# Antibody Fv variants against a nuclear transport factor 2 family protein

The target is a nuclear transport factor 2 family protein from the Terrabacteria group.

Target sequence: MKLEVMYHCGNAPKMERVIDLTIALSKKDIDTVKTHVREDFTWKIVGENHVVKLEQLSQTLTTKPQILELIVKNALSHGKGAMCEGIMTFNNGLTYEFCNIVQFVNTAKDALIKEAHTYFIKT

Starting heavy and light chains, each numbered sequentially: VH: QVQLVQSGAEVKKPGASVKVSCKASGYTFIYALMNWMRQAPGQGLEWMGWIIVRNGLTTYADKFQGRVTFTLDTSISTAYMELSRLRSDDTAVYYCARIYLKSGIDALDYWGQGTLVTVSS VL: DVVMTQSPLSLPVTLGQPASISCRSSQSLLATDGNTLLHWYLQKPGQSPQLLIYLVSNRFSGVPDRFSGSGSGTDFTLKISRVEAEDVGVYYCMQNYMTPTTFGQGTKLEIK

Computed backbone of the complex, before any changes:
Amino acid sequence: MKLEVMYHCGNAPKMERVIDLTIALSKKDIDTVKTHVREDFTWKIVGENHVVKLEQLSQTLTTKPQILELIVKNALSHGKGAMCEGIMTFNNGLTYEFCNIVQFVNTAKDALIKEAHTYFIKT
Amino acid sequence: QVQLVQSGAEVKKPGASVKVSCKASGYTFIYALMNWMRQAPGQGLEWMGWIIVRNGLTTYADKFQGRVTFTLDTSISTAYMELSRLRSDDTAVYYCARIYLKSGIDALDYWGQGTLVTVSS
Amino acid sequence: DVVMTQSPLSLPVTLGQPASISCRSSQSLLATDGNTLLHWYLQKPGQSPQLLIYLVSNRFSGVPDRFSGSGSGTDFTLKISRVEAEDVGVYYCMQNYMTPTTFGQGTKLEIK
């Protein structure tokens, strides 16, 4: 996977966390995803009419195309929330603008992620 | 009018290479994926891979990995497919076809006329 | 690889009668944007393939309304309400959701 992160997070640990989760999901790296999320974590892809639980993640990702290129353009965080946005190009040639929005369980630096929502806009 | 015009038929010996061109017109070339397919005589369609025109990223079908190369000349809106170390079972009609990323169709909507490549000793 | 299975492979039809071709995929073709990446092509004798139906059910420009597509999940159908002589050729379903892009085996439609 070709990776470009256009944003430098400096002292913004929650922005780094949402970017790291996005990279792990894009690589289908389940072990790394598990280090960021709570056991009852849920993932909603808003264009797909279902919610993915952590125990379903491996099966769900197996039937999805590989990502050839991930560009993270921006990230923001406030309180328990963080988001990043950018561009994904899949190995079927389709390209999407995306936004990943996550909620942490609390404001601690090492807090686990409780839920994520992903929006895709086809470009 | 969208058009894909391919180079003419070729006869090759085993072990040679062939380079087929596909010249595009009637649309913005950089917004397309250029796909390559082939069809052996009396057989079905086989996908060989594609190239993303905007950035030059390629994906090749495993069967052709190491033998096929896709290239572009964006100054003349032309895509190329080169297949090396030809064998008699590479005898086929080779097609280019586009996916236009701004149409919302997501399918191979326009195809070239095909290029017959015959590999014989 | 996603396997596309067409049925029937040979389809003799009387002029003016309906025809139906089925296609099944070995997995879901539902993309992130909610579209299902399943398409139908006709290859007339001596010609390049031409797009008929895209994203399951949408007719491509210039395709007569006697052609219709339907399906959900992994099961898809192309229907011709009244077969005409110009409909002769080989019909292919195709998926481009997963790499490699794969075609069905083809269905040869002939007038009997």

All structures and binding differences come from a computational model and its scoring of the interface, not from laboratory measurement.

1. The first trial changes L to Q at heavy position 101, and computed binding stays about level. The leucine only grazes target G93 and T123, and the glutamine is similarly marginal beside target G93 and T95. Neither side chain appears engaged enough for its polarity to matter. The starting sequence remains the working design.

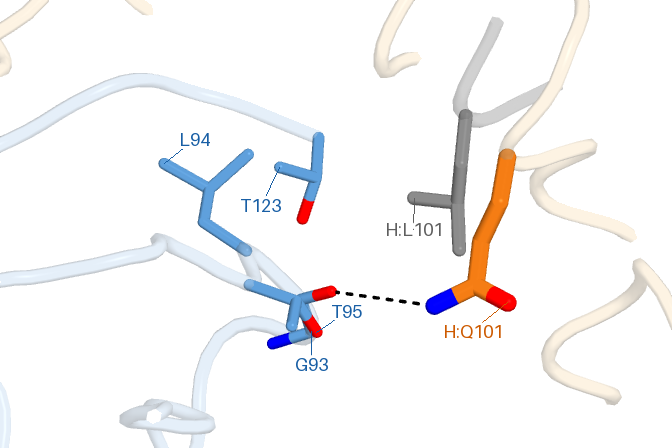
L to Q at heavy position 101, with the old side chain in gray, the new one in orange, and target G93, L94, T95 and T123 in blue. In every panel, a dashed line is a polar contact in that particular model; a bond that most other predictions lack is treated as absent in the text.

2. Changing N to T at light position 96 gives a predicted loss. Both residues make only glancing contact with target N92. Nearby, light T99 loses its hydrogen bond to the backbone of target N91 and rests against that residue instead. The branched threonine may shift CDR-L3 enough to disturb this bond. Asparagine is retained.

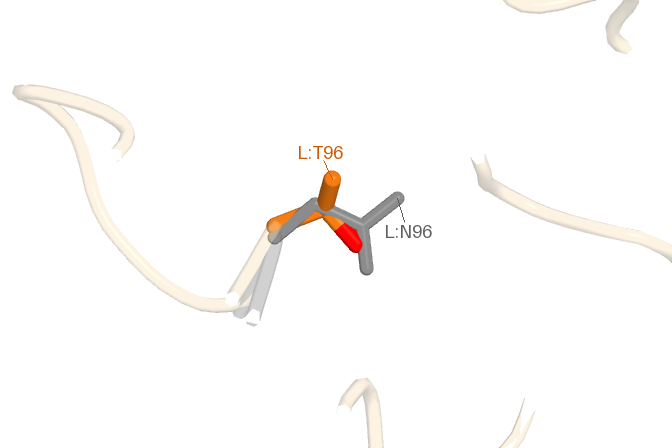
The site of the N to T change at light position 96.

3. With A to G at light position 31, the score is essentially unchanged. The alanine brushes target E48 and Y96, and the glycine only E48. Heavy D106 gains contact with target L94, and light T99 with target N91, without net benefit. The alanine methyl group seems dispensable, but the change is not carried forward.

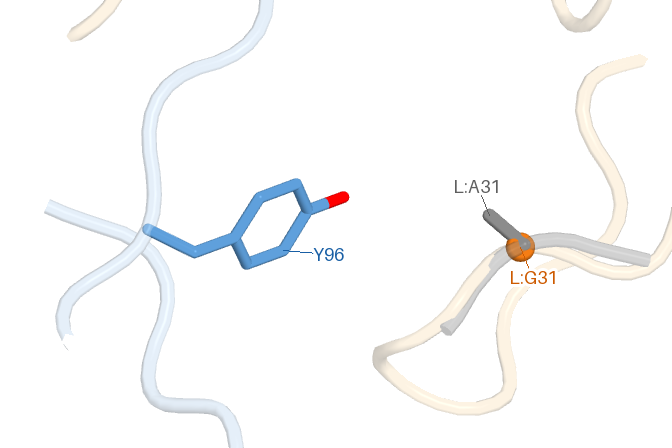
A to G at light position 31, shown with target Y96.

4. This trial combines L to Y at heavy position 101, G to F at heavy position 104 and Y to R at light position 97. Computed binding goes down sharply. Beforehand, the two heavy residues lie at the fringe of the interface, while light Y97 lies against target P65 and makes a backbone hydrogen bond to target N92. The variant cannot be placed reliably on the target, so there are no new contacts to explain the loss or assign it to one change. All three are discarded.

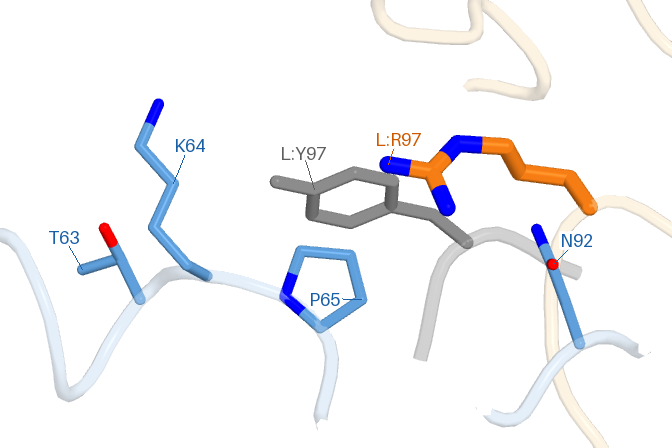
Y to R at light position 97, shown with target T63, K64, P65 and N92.

5. Together, D to E at heavy position 106, D to E at light position 33 and N to T at light position 96 are neutral by the score. Heavy E106 preserves the salt bridge to target K122. Light E33 loses its own bridge to that lysine but still touches it, and adds a hydrogen bond to target Y96. Heavy W50 loses contact with target G93, and light T99 loses the same bond as in trial 2. Because light T96 is unfavorable alone, the glutamates may compensate, though neither is tested separately. The working design is unchanged.

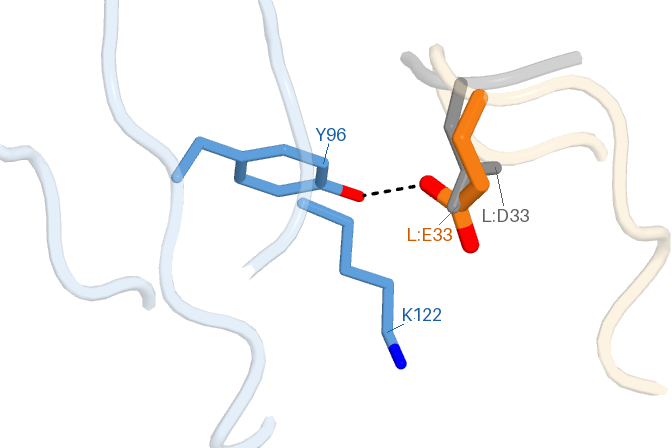
D to E at light position 33, shown with target Y96 and K122.

6. Changing I to K at heavy position 52 yields a predicted gain. The isoleucine scarcely reaches target T89, whereas the lysine forms a hydrogen bond with T95 on a target strand. Heavy L57 also settles against target L68, and heavy D106 against target L94 and K122. A long, flexible side chain with a polar tip probably suits this threonine-bearing surface better than a short hydrocarbon branch. Heavy K52 enters the working design.

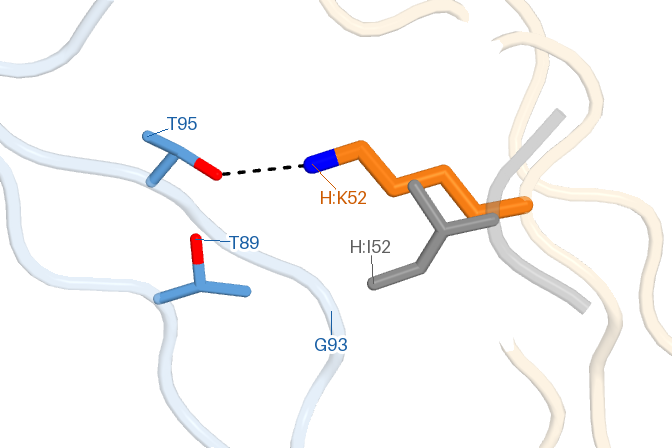
I to K at heavy position 52, shown with target T89, G93 and T95.

7. G to D at heavy position 104 leaves computed binding about where it was. The glycine lies just within reach of target K122, but the aspartate finds no consistent partner, despite its complementary charge. Light T99 gains contact with target N91, while heavy D106 parts from target L94 and light L30 from target E48. Glycine stays.

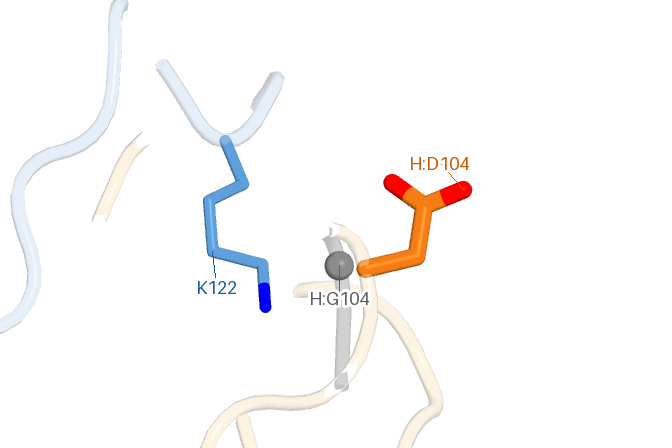
G to D at heavy position 104, shown with target K122.

8. With T to V at light position 32, computed binding goes up markedly. The threonine rests only on target F120, while the valine nestles among target I45, F90, Y96 and F120. The two side chains are similar in shape, but valine has a methyl group in place of the hydroxyl, which likely lets it enter this hydrophobic, largely aromatic patch without burying a polar group. Although heavy D106 loses its packing against target K122, light V32 is carried forward.

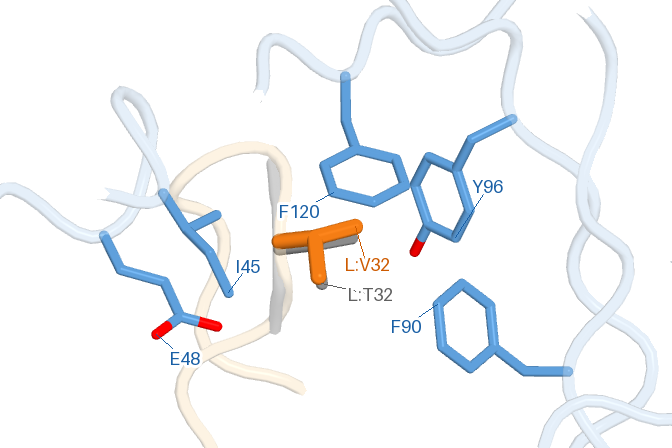
T to V at light position 32, shown with target I45, E48, F90, Y96 and F120.

9. A variant with L to I at heavy position 33, I to L at heavy position 99 and D to T at light position 33 is inferior by the score. Heavy I33 keeps the contact with target G93, and heavy L99 and L101 now lie against target L94. Light T33 retains target Y96 and adds F120. These added contacts do not explain the loss. Removing a negative charge near target K122 may contribute, but no change is isolated, and none is kept.

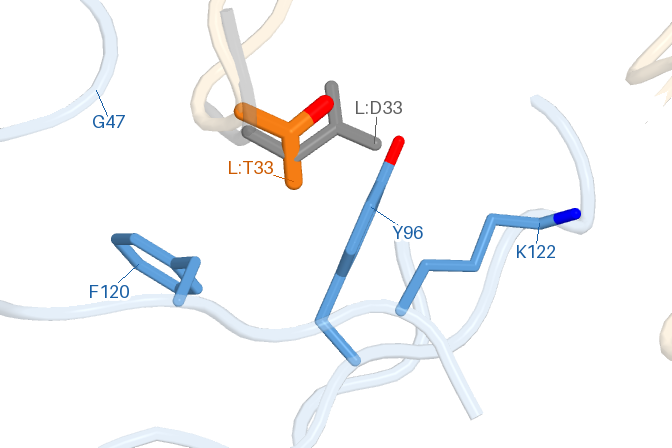
D to T at light position 33, shown with target G47, Y96, F120 and K122.

10. L to Y at heavy position 33 is expected to hurt binding. Like the leucine, the tyrosine sits against target G93, and it adds a hydrogen bond to that residue's backbone. Heavy D106 also regains packing with target K122. However, heavy K52 loses its hydrogen bond to target T95, suggesting that the larger ring displaces a more useful interaction. The working design keeps leucine.

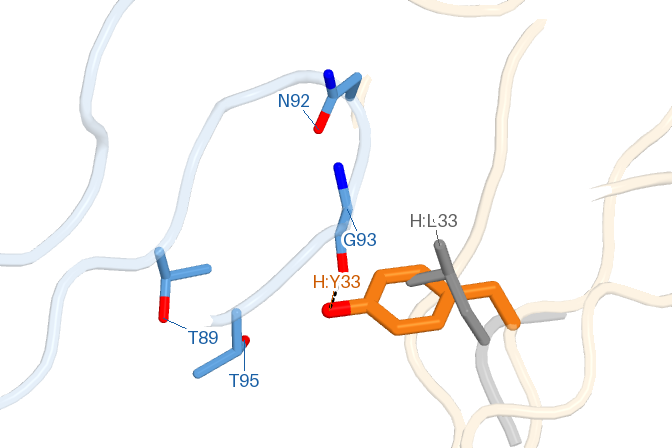
L to Y at heavy position 33, shown with target T89, N92, G93 and T95.

11. Changing Y to D at heavy position 31 has no appreciable predicted effect. Neither residue holds a stable contact with the target, which probably explains why this CDR-H1 position tolerates so large a difference in size and charge. The change is not adopted.

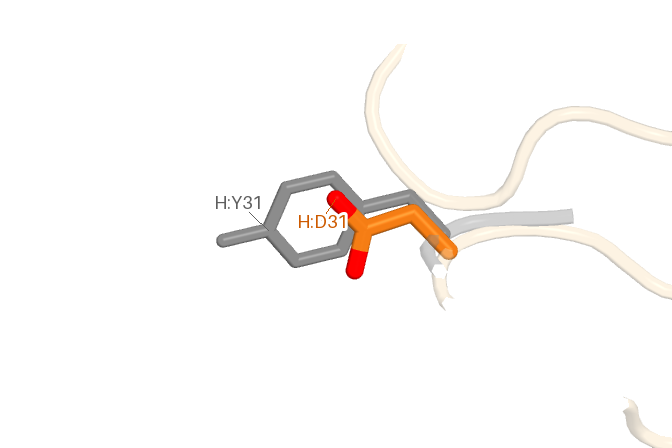
The site of the Y to D change at heavy position 31.

12. This trial joins L to M at heavy position 57, T to K at heavy position 58 and T to A at light position 99. The variant is superior by the score. Where the leucine meets only target L68, the longer heavy M57 extends across L68, E69 and T89. Heavy position 58 has no persistent contact before or after. Light A99 gives up the threonine's side-chain hydrogen bonds to target N91, but fits against that residue and bonds to it through its own backbone. Elsewhere, heavy K52 adds a hydrogen bond to the backbone of target G93, and light Y97 picks up target K64 as light M98 releases T63 and K64. The methionine's reach and the alanine's compact fit are both plausible contributors, but cannot be separated. All three changes join the working design.

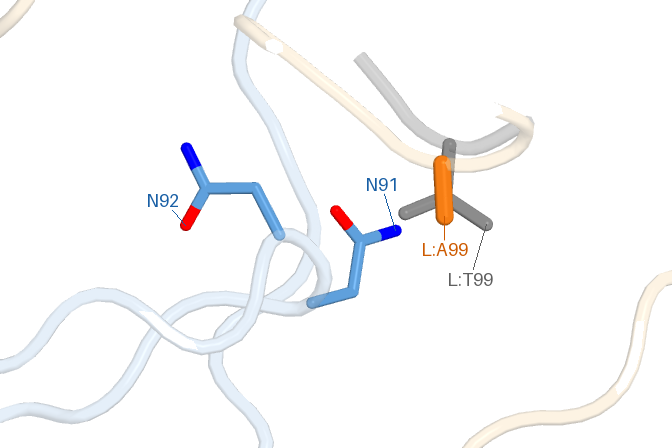
T to A at light position 99, shown with target N91 and N92.

13. After A to V at light position 31, computed binding goes down. The alanine skims target E48 and Y96, and the valine only Y96. Light D33 gains a hydrogen bond to target Y96, but light L30 and L37 lose contact with target E48 and L94, respectively, and light N96 loses its backbone hydrogen bond to target N92. Since glycine is tolerated in trial 3, added bulk may be what unsettles the light-chain loops. Alanine is retained.

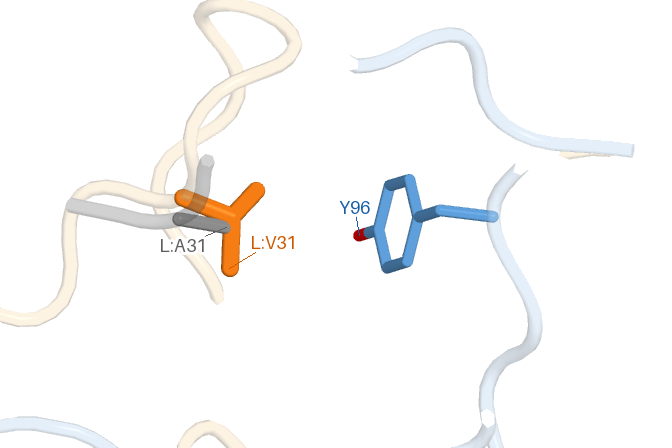
A to V at light position 31, shown with target Y96.

14. Combining L to N at heavy position 101, D to L at heavy position 106 and V to T at light position 32 produces a large predicted loss. Heavy N101 replaces marginal contacts with hydrogen bonds to target K122 and the backbone of T123. Heavy L106 still touches target K122 but cannot pair with its charge, and the salt bridge from light D33 also disappears. Light T32 retreats to target F120 alone, and light L37 leaves target L94. Trial 8 suggests that losing the valine accounts for part of the drop, and the missing salt bridges may add to it. The set is discarded.

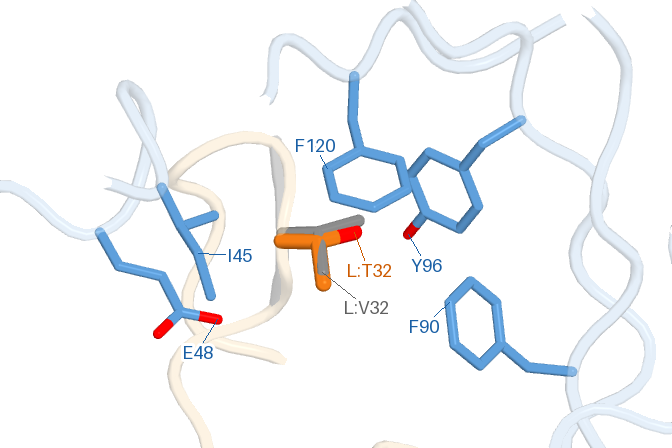
V to T at light position 32, shown with target I45, E48, F90, Y96 and F120.

15. Y to F at light position 97 scores on a par with the working design. The phenylalanine loses contact with target K64 but keeps the packing against target P65 and the backbone hydrogen bond to target N92. The hydroxyl therefore appears to contribute little. Tyrosine remains.

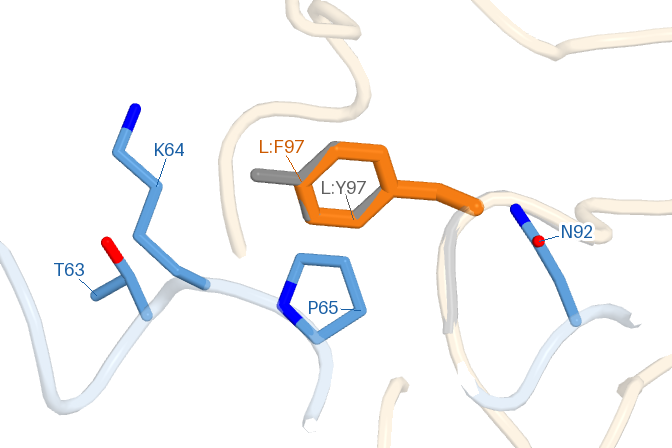
Y to F at light position 97, shown with target T63, K64, P65 and N92.

The best design overall is that of trial 12, which carries heavy K52, M57 and K58 with light V32 and A99. Its computed binding is far above that of the starting design, and its interface is modelled with confidence.

Final sequences: VH: QVQLVQSGAEVKKPGASVKVSCKASGYTFIYALMNWMRQAPGQGLEWMGWIKVRNGMKTYADKFQGRVTFTLDTSISTAYMELSRLRSDDTAVYYCARIYLKSGIDALDYWGQGTLVTVSS VL: DVVMTQSPLSLPVTLGQPASISCRSSQSLLAVDGNTLLHWYLQKPGQSPQLLIYLVSNRFSGVPDRFSGSGSGTDFTLKISRVEAEDVGVYYCMQNYMAPTTFGQGTKLEIK

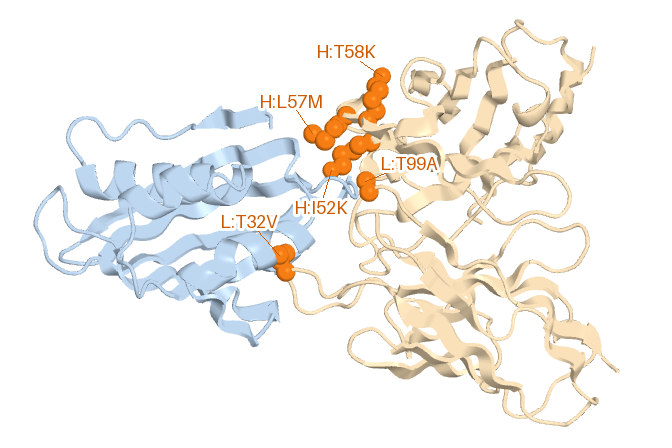
The final complex, with the target in pale blue, the binder in pale orange and side chains that differ from the start as orange spheres.

Against this target, the predictions most clearly favor a compact hydrophobic residue at light position 32, facing target I45, F90, Y96 and F120, and a long hydrogen-bond donor at heavy position 52, reaching target T95 and G93. Evidence from combined changes also supports acidic residues at heavy 106 and light 33 beside target K122, a flexible hydrophobic residue at heavy 57 over target L68, E69 and T89, and a small residue at light 99 against target N91. The target loop at N91 and N92 is held by heavy W50 and the CDR-L3 backbone, while either Y or F serves at light 97 against target P65.

The predictions disfavor threonine at light 32 or 96, added bulk at light 31 and tyrosine at heavy 33. Both combinations that remove an acid near target K122 also fare poorly. Extra contacts alone do not assure a predicted gain, particularly when neighboring hydrogen bonds or salt bridges are lost.